# Designing a minibinder for the zinc-finger domain of an elongation factor G-binding protein

The target is the C-terminal treble-clef zinc-finger domain of an elongation factor G-binding protein.

Target sequence: MQPLTEREIRSSFVNCSKGDAKRMPIPRDLDAQPWDDLDFFGWNDRSMPGRAYLVTPHEDRLVGIAMRYETGGSGRAQLCSICLTTHTGSGVSLLTAKKTGESGRRGNTVGIYMCTDLACSLYARNKRRPALGNRYREDLTDEQKAERVRTNLSAFIDRLSS

The starting minibinder has 89 residues: NSVTLRKSDTVRQAKEKLKAMVAKRGITQVDVQPVPDDDSTEEVTEDDPLDGMKVVYQTIENGKFRNPFLIDHRGGSDSTVVPPPPPNQ

Predicted structure:
């Protein structure tokens, strides 16, 4: 994806207040991010465990999503729904996001199991190694695995406004 | 229109059934990933049965993935799988 500015990130959020978007922590190292290898930019809140954010291109605009998850790991291996990487412990979390619009104002949410570190694009490109490795050898190119990340994330974003 | 995936089916057999199912709609490519429900690092092979696993599949149409489908065999039941709806309809 193209590099993002702090202003673009803060103005992209669709499921939180303008005040929340103004106050959210954004990594200071935006210029150092591997933008060419990212399908989305995601990060955890360093000061408030169990809060996460992501921003991605979607339908010719940026879409930012604020999410929450319960901290603490499972003893079982779990699958990320975005990149299909298997992790143990707390490597996969159930991330929940408020729906957009009236539904979100009524408190409705959607959830997804995904990489807690939000590094799905890097796992798909073999630029980050999961602790369990790859148990099944896929017959897909790196570009096909990246397209799978984009497709699966787009499907989740569409659930926010359904 | 639908296909039955049995817990005794191998990964290979599941891939063949899913490919045959979507071929009736002119879809030539599927991505099928078995997901074991354990913390082993042991490789999953094409001859392993689906029993105790989930299966994720997506169609690939003109280089684009469709929304994923989760098929869960951990409960010991057979699964009936339906093809995804056609694009743009």

The site spans the target's strand residues L79 and L84, loops bearing R76 and L132 through L140, and a helix carrying Q144, R148 and N152. All structures and binding effects here are computed, not measured, and may be mistaken. Each mutant is built on and compared with the incumbent, the best design so far.

## 1. What do V to K at position 32 and G to Y at position 63 do?

Computed binding goes down sharply. The binder's strand residue V32 only grazes target Y136, and its loop residue G63 grazes target E147. The mutant has no reliable pose, so contacts cannot explain the result.

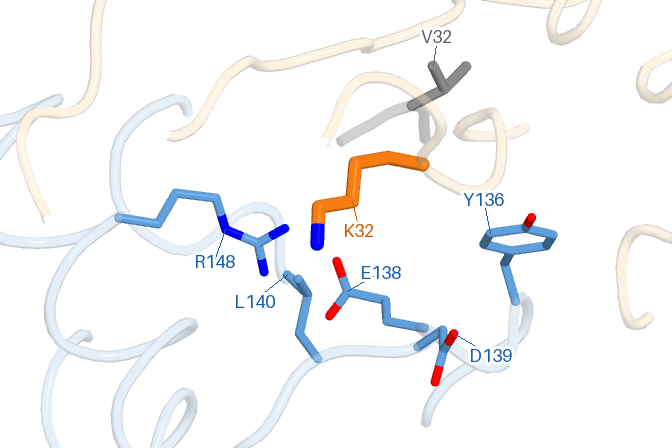
V to K at position 32, overlaid on the earlier pose near target Y136 and E138, with the old side chain gray, the new one orange and target residues blue. These views use one predicted model apiece and draw its polar contacts as dashes; the text follows the consensus of the predictions, so the two can differ.

## 2. How about V to Y at position 11 with F to Q at position 65?

The pair is predicted to destabilize the complex greatly, and its placement is uncertain. Binder V11, in a helix, rests on target Y136, while strand residue F65 covers target L140, Q144, E147, R148 and T151. Crowding at the first position or lost hydrophobic surface at the second could be responsible.

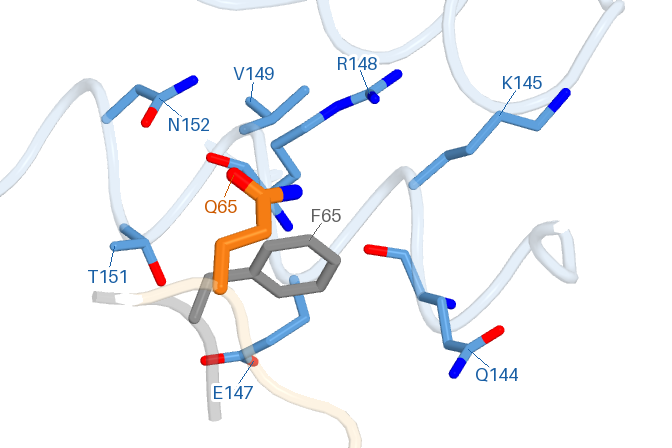
F to Q at position 65, overlaid on the earlier pose near target Q144, E147, R148 and T151.

## 3. What follows from E to W at position 46 and I to D at position 60?

This mutant scores far below the incumbent, with no dependable pose. Tryptophan replaces a binder loop carboxylate that hydrogen-bonds to target Y136. Aspartate puts charge on a binder strand where isoleucine brushes the target's nonpolar L140. Either could be costly.

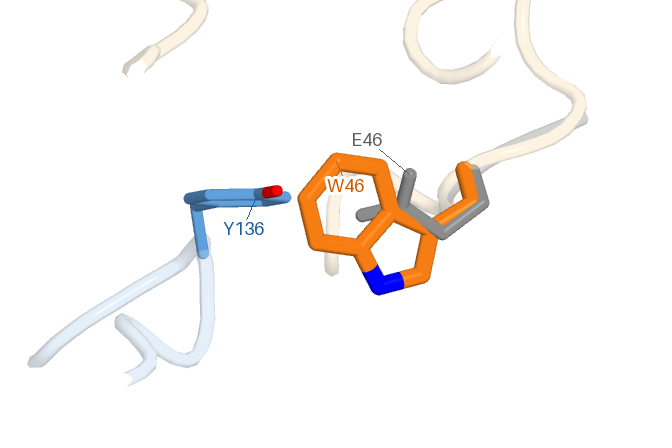
E to W at position 46, overlaid on the earlier pose beside target Y136.

## 4. How do K to R at position 54 and P to Q at position 68 fare?

The predicted effect is positive, and both strand substitutions enter the incumbent. Binder K54 has no steady contact, and R54 only skims target A77 and Q78. Binder P68 leans on target N152, whereas Q68, with an amide that proline lacks, hydrogen-bonds to the backbone of target S81. Binder V56 also gains packing on target L79. Neither substitution can be credited alone.

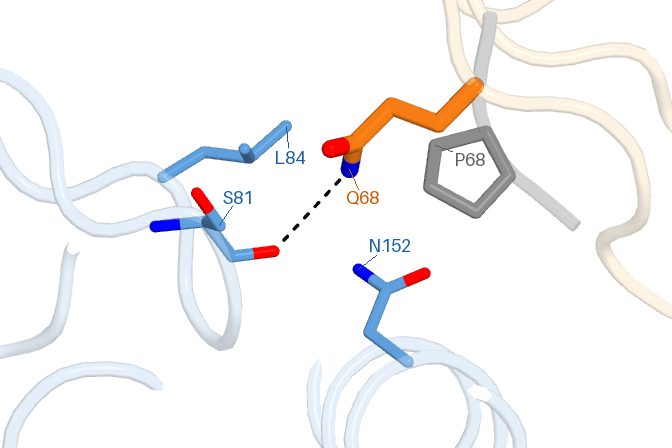
P to Q at position 68, with target S81, L84 and N152.

## 5. What happens with D to T at position 38 and F to L at position 65?

Computed binding goes up, so both are carried forward. The binder's loop residue 38 gives up its salt bridge to target R135 but keeps a backbone hydrogen bond. Binder L65 still rests on target R148 and T151, releasing L140 and E147. These losses do not explain the gain. It may arise nearby, where binder D31 trades a salt bridge with target R148 for a hydrogen bond to target D139's backbone, and binder Q33 shifts from target L84 to E138.

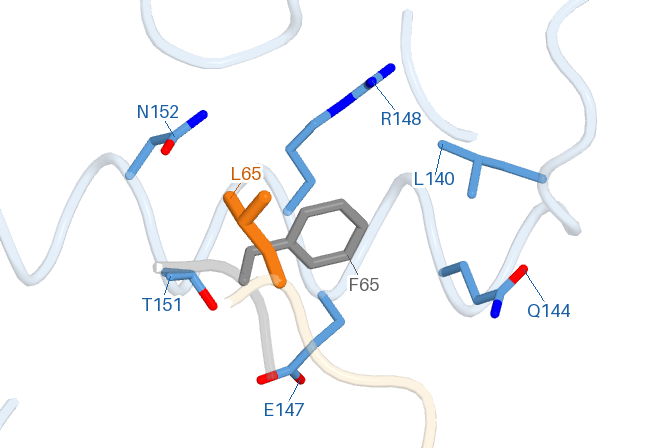
F to L at position 65, with target L140, E147, R148 and T151.

## 6. What comes of Q to L at position 29 and Q to W at position 33?

The calculation strongly disfavors them and yields no trustworthy pose. On the same binder strand, Q29 scarcely reaches target Q144, while Q33 hydrogen-bonds to target E138. A bulky indole may fit poorly there, though the leucine could also contribute.

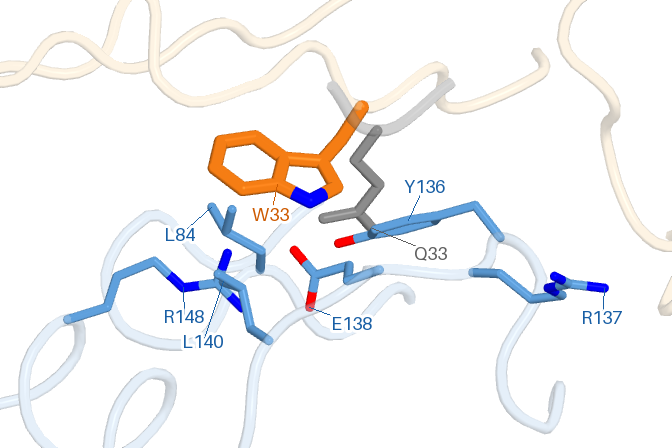
Q to W at position 33, with target L84, E138 and R148.

## 7. What about D to N at position 31 and Q to K at position 33?

Together they are predicted to stabilize the complex, giving a new incumbent. Binder D31 sits near the like-charged target E138; neutral N31 hydrogen-bonds to it and stays against target L140. Binder K33 turns glutamine's hydrogen bond with E138 into a salt bridge and also lies on target L84. Better charge matching around E138 is the likely benefit.

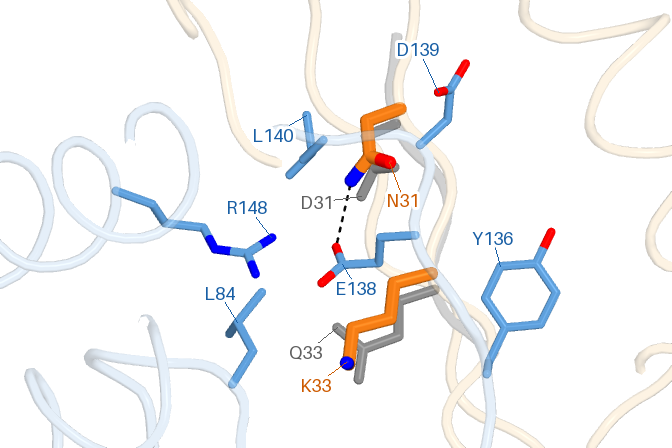
D to N at position 31 and Q to K at position 33, with target L84, E138 and L140.

## 8. Where do T to G at position 38 and Q to L at position 68 lead?

Computed binding goes down. Binder G38 preserves the backbone hydrogen bond to target R135, although glycine may loosen the loop. Binder Q68 by now hydrogen-bonds to target N152; leucine cannot, and finds no lasting contact. Packing on target T88 and L84 is lost elsewhere.

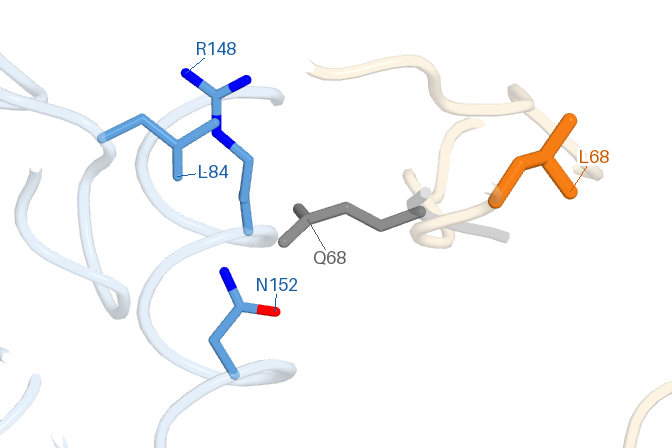
Q to L at position 68, with target L84, R148 and N152.

## 9. What is the effect of T to V at position 41 and E to P at position 46?

The predicted effect is negative. Binder V41 sits on target L132, as the similarly shaped threonine does. Binder P46 loses glutamate's hydrogen bond to target Y136, and binder K15 loses its bond to that tyrosine too, suggesting that these polar partners matter.

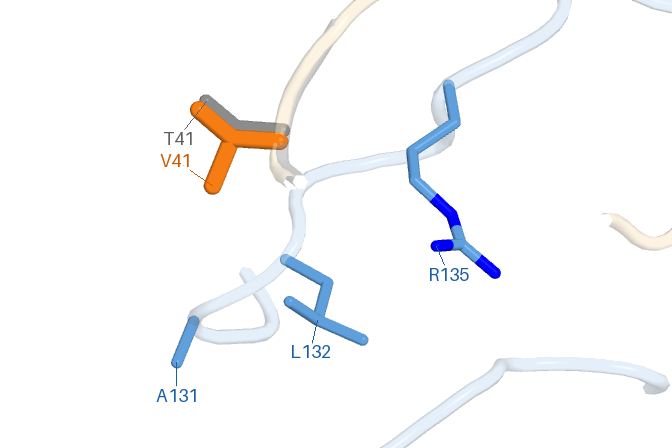
T to V at position 41, with target A131, L132 and R135.

## 10. How do N to S at position 31 and D to F at position 37 compare?

The mutant scores below the incumbent. Binder S31 still touches target L140, but the shorter side chain drops the hydrogen bond to E138. In the binder's loop, F37 merely brushes target R76 and A77, where aspartate forms a salt bridge with R76. Both polar losses plausibly count.

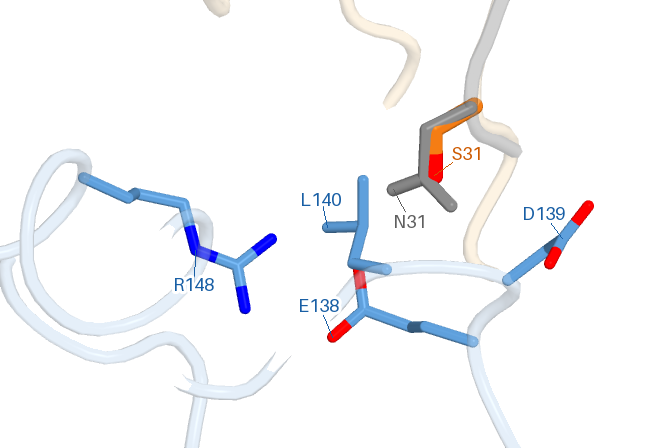
N to S at position 31, with target E138, L140 and R148.

## 11. What do N to W at position 31 and K to E at position 33 bring?

They are predicted to destabilize the complex severely, leaving the pose unresolved. Both original binder side chains bond to target E138. Glutamate would repel it, and tryptophan may crowd the space beside target L140.

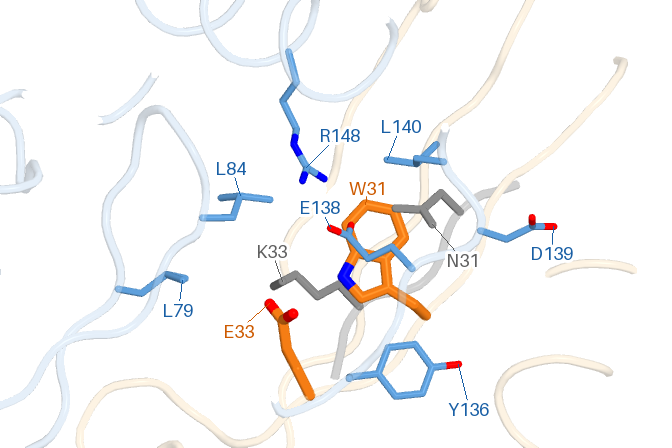
K to E at position 33 and N to W at position 31, overlaid on the earlier pose near target L84, E138 and L140.

## 12. What results from K to R at position 33 and Q to R at position 68?

Computed binding goes down steeply. Binder R33 keeps the salt bridge to target E138 and adds a hydrogen bond to target L84's backbone, but approaches the positive target R148. Binder R68 bonds to target S81's backbone instead of N152, and binder V56 leaves target L84. Repulsion from R148 may contribute, so positive charge alone seems insufficient at position 33.

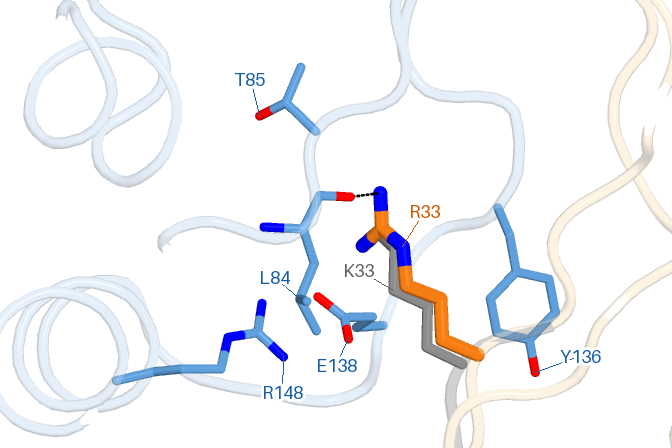
K to R at position 33, with target L84, E138 and R148.

## 13. How do D to Q at position 39 and Q to W at position 58 perform?

The calculation disfavors the pair. Binder loop residue 39 keeps touching target T88, adding packing on G75 and R76 and a hydrogen bond to G75's backbone. On a binder strand, W58 lies against target L84 and R148 but gives up glutamine's hydrogen bond to R148. That loss may outweigh the added contacts, which leave the result otherwise unexplained.

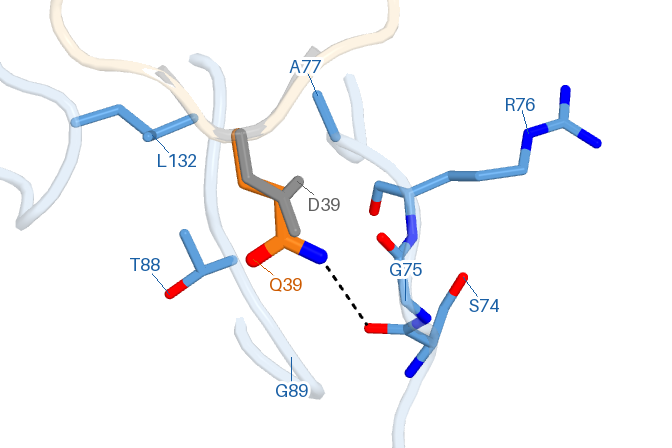
D to Q at position 39, with target G75, R76 and T88.

## 14. What happens after N to R at position 31 and K to M at position 33?

The predicted effect is strongly negative. Binder R31 and M33 retain the packing on target L140, L84 and E138, but neither bonds to E138, and R31 brings its charge near target R148. Packing apparently cannot make up for the poorer electrostatics.

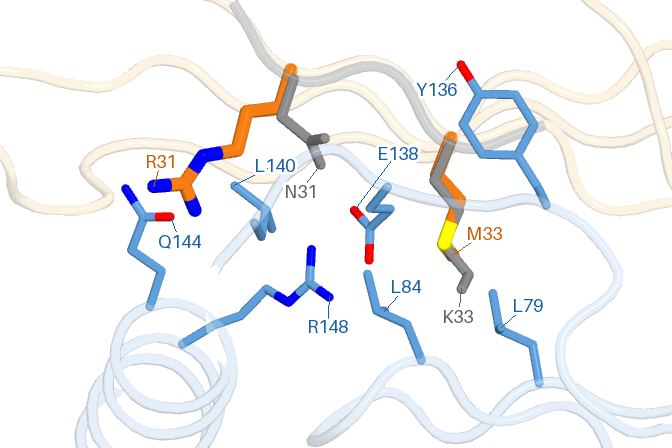
K to M at position 33 and N to R at position 31, with target L84, E138, L140 and R148.

## 15. What about V to M at position 56 and L to Y at position 65?

This mutant scores below the incumbent. Binder strand residue 56 meets target L84 either way, and binder Y65 adds target L140 to leucine's contact with R148. The contacts offer no clear cause.

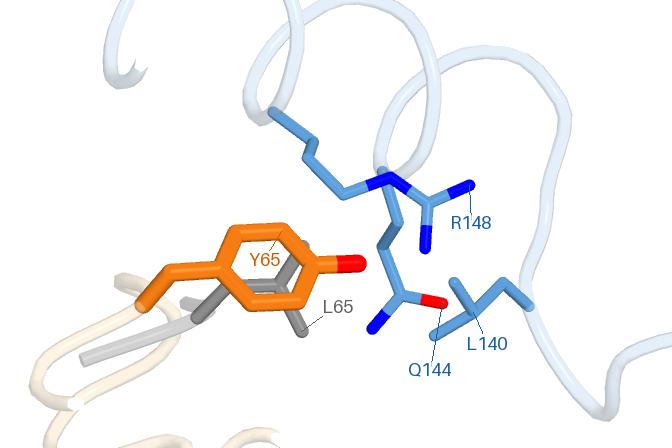
L to Y at position 65, with target L140, Q144 and R148.

## 16. What do V to Y at position 35 and D to K at position 37 change?

They are predicted to destabilize the complex. Binder strand residue 35 stays on target L79 and now reaches Q78. Binder K37 cannot replace aspartate's salt bridge to the positive target R76 and makes no stable contact. The bridge from binder K33 to target E138 also disappears. New bonds to target D139 and Q144 seem not to compensate.

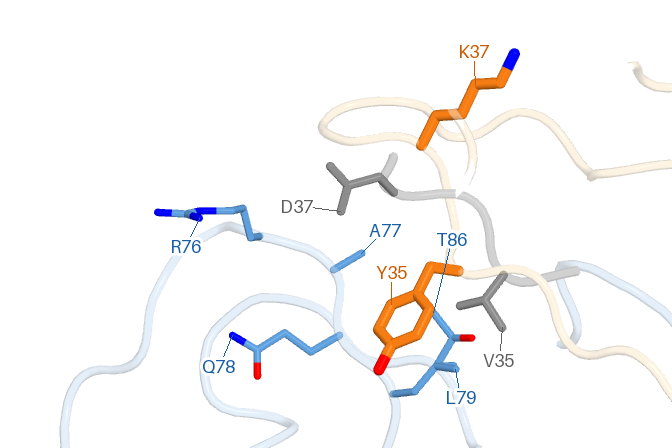
V to Y at position 35 and D to K at position 37, with target R76, Q78 and L79.

## What does this target want from a binder?

The best design is mutant 7, which carries the binder substitutions N31, K33, T38, R54, L65 and Q68. It scores far above the start, with a confidently modelled interface.

Final sequence: NSVTLRKSDTVRQAKEKLKAMVAKRGITQVNVKPVPDTDSTEEVTEDDPLDGMRVVYQTIENGKLRNQFLIDHRGGSDSTVVPPPPPNQ

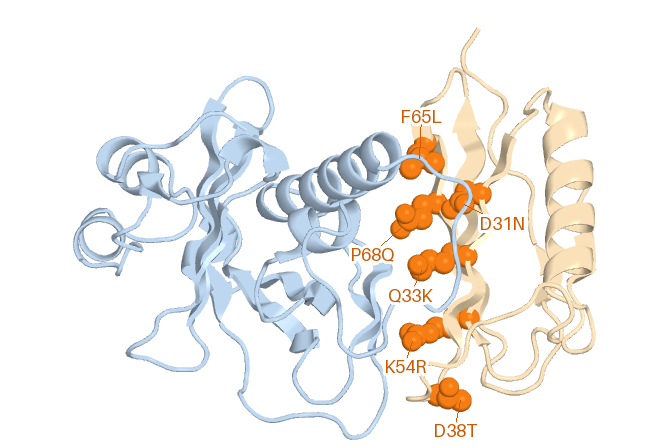
The final complex, with the target pale blue, the binder pale orange and side chains that differ from the start as orange spheres.

Because substitutions come in pairs, preferences at single positions are inferences. The predictions favor a neutral amide at binder position 31 and lysine at 33, both engaging target E138. They favor aspartate at 37 for target R76, glutamate at 46 for target Y136, and glutamines at 58 and 68 for target R148 and N152.

Compact binder side chains supply much of the modelled packing: V11 on target Y136, V35 on L79, V56 on L84 and L65 on R148. The backbone of the binder's 36–44 stretch holds target R135 through hydrogen bonds.

The predictions argue against acid facing target E138, arginine close to target R148, and trading these polar partners for bulky or nonpolar side chains, even when contacts are added.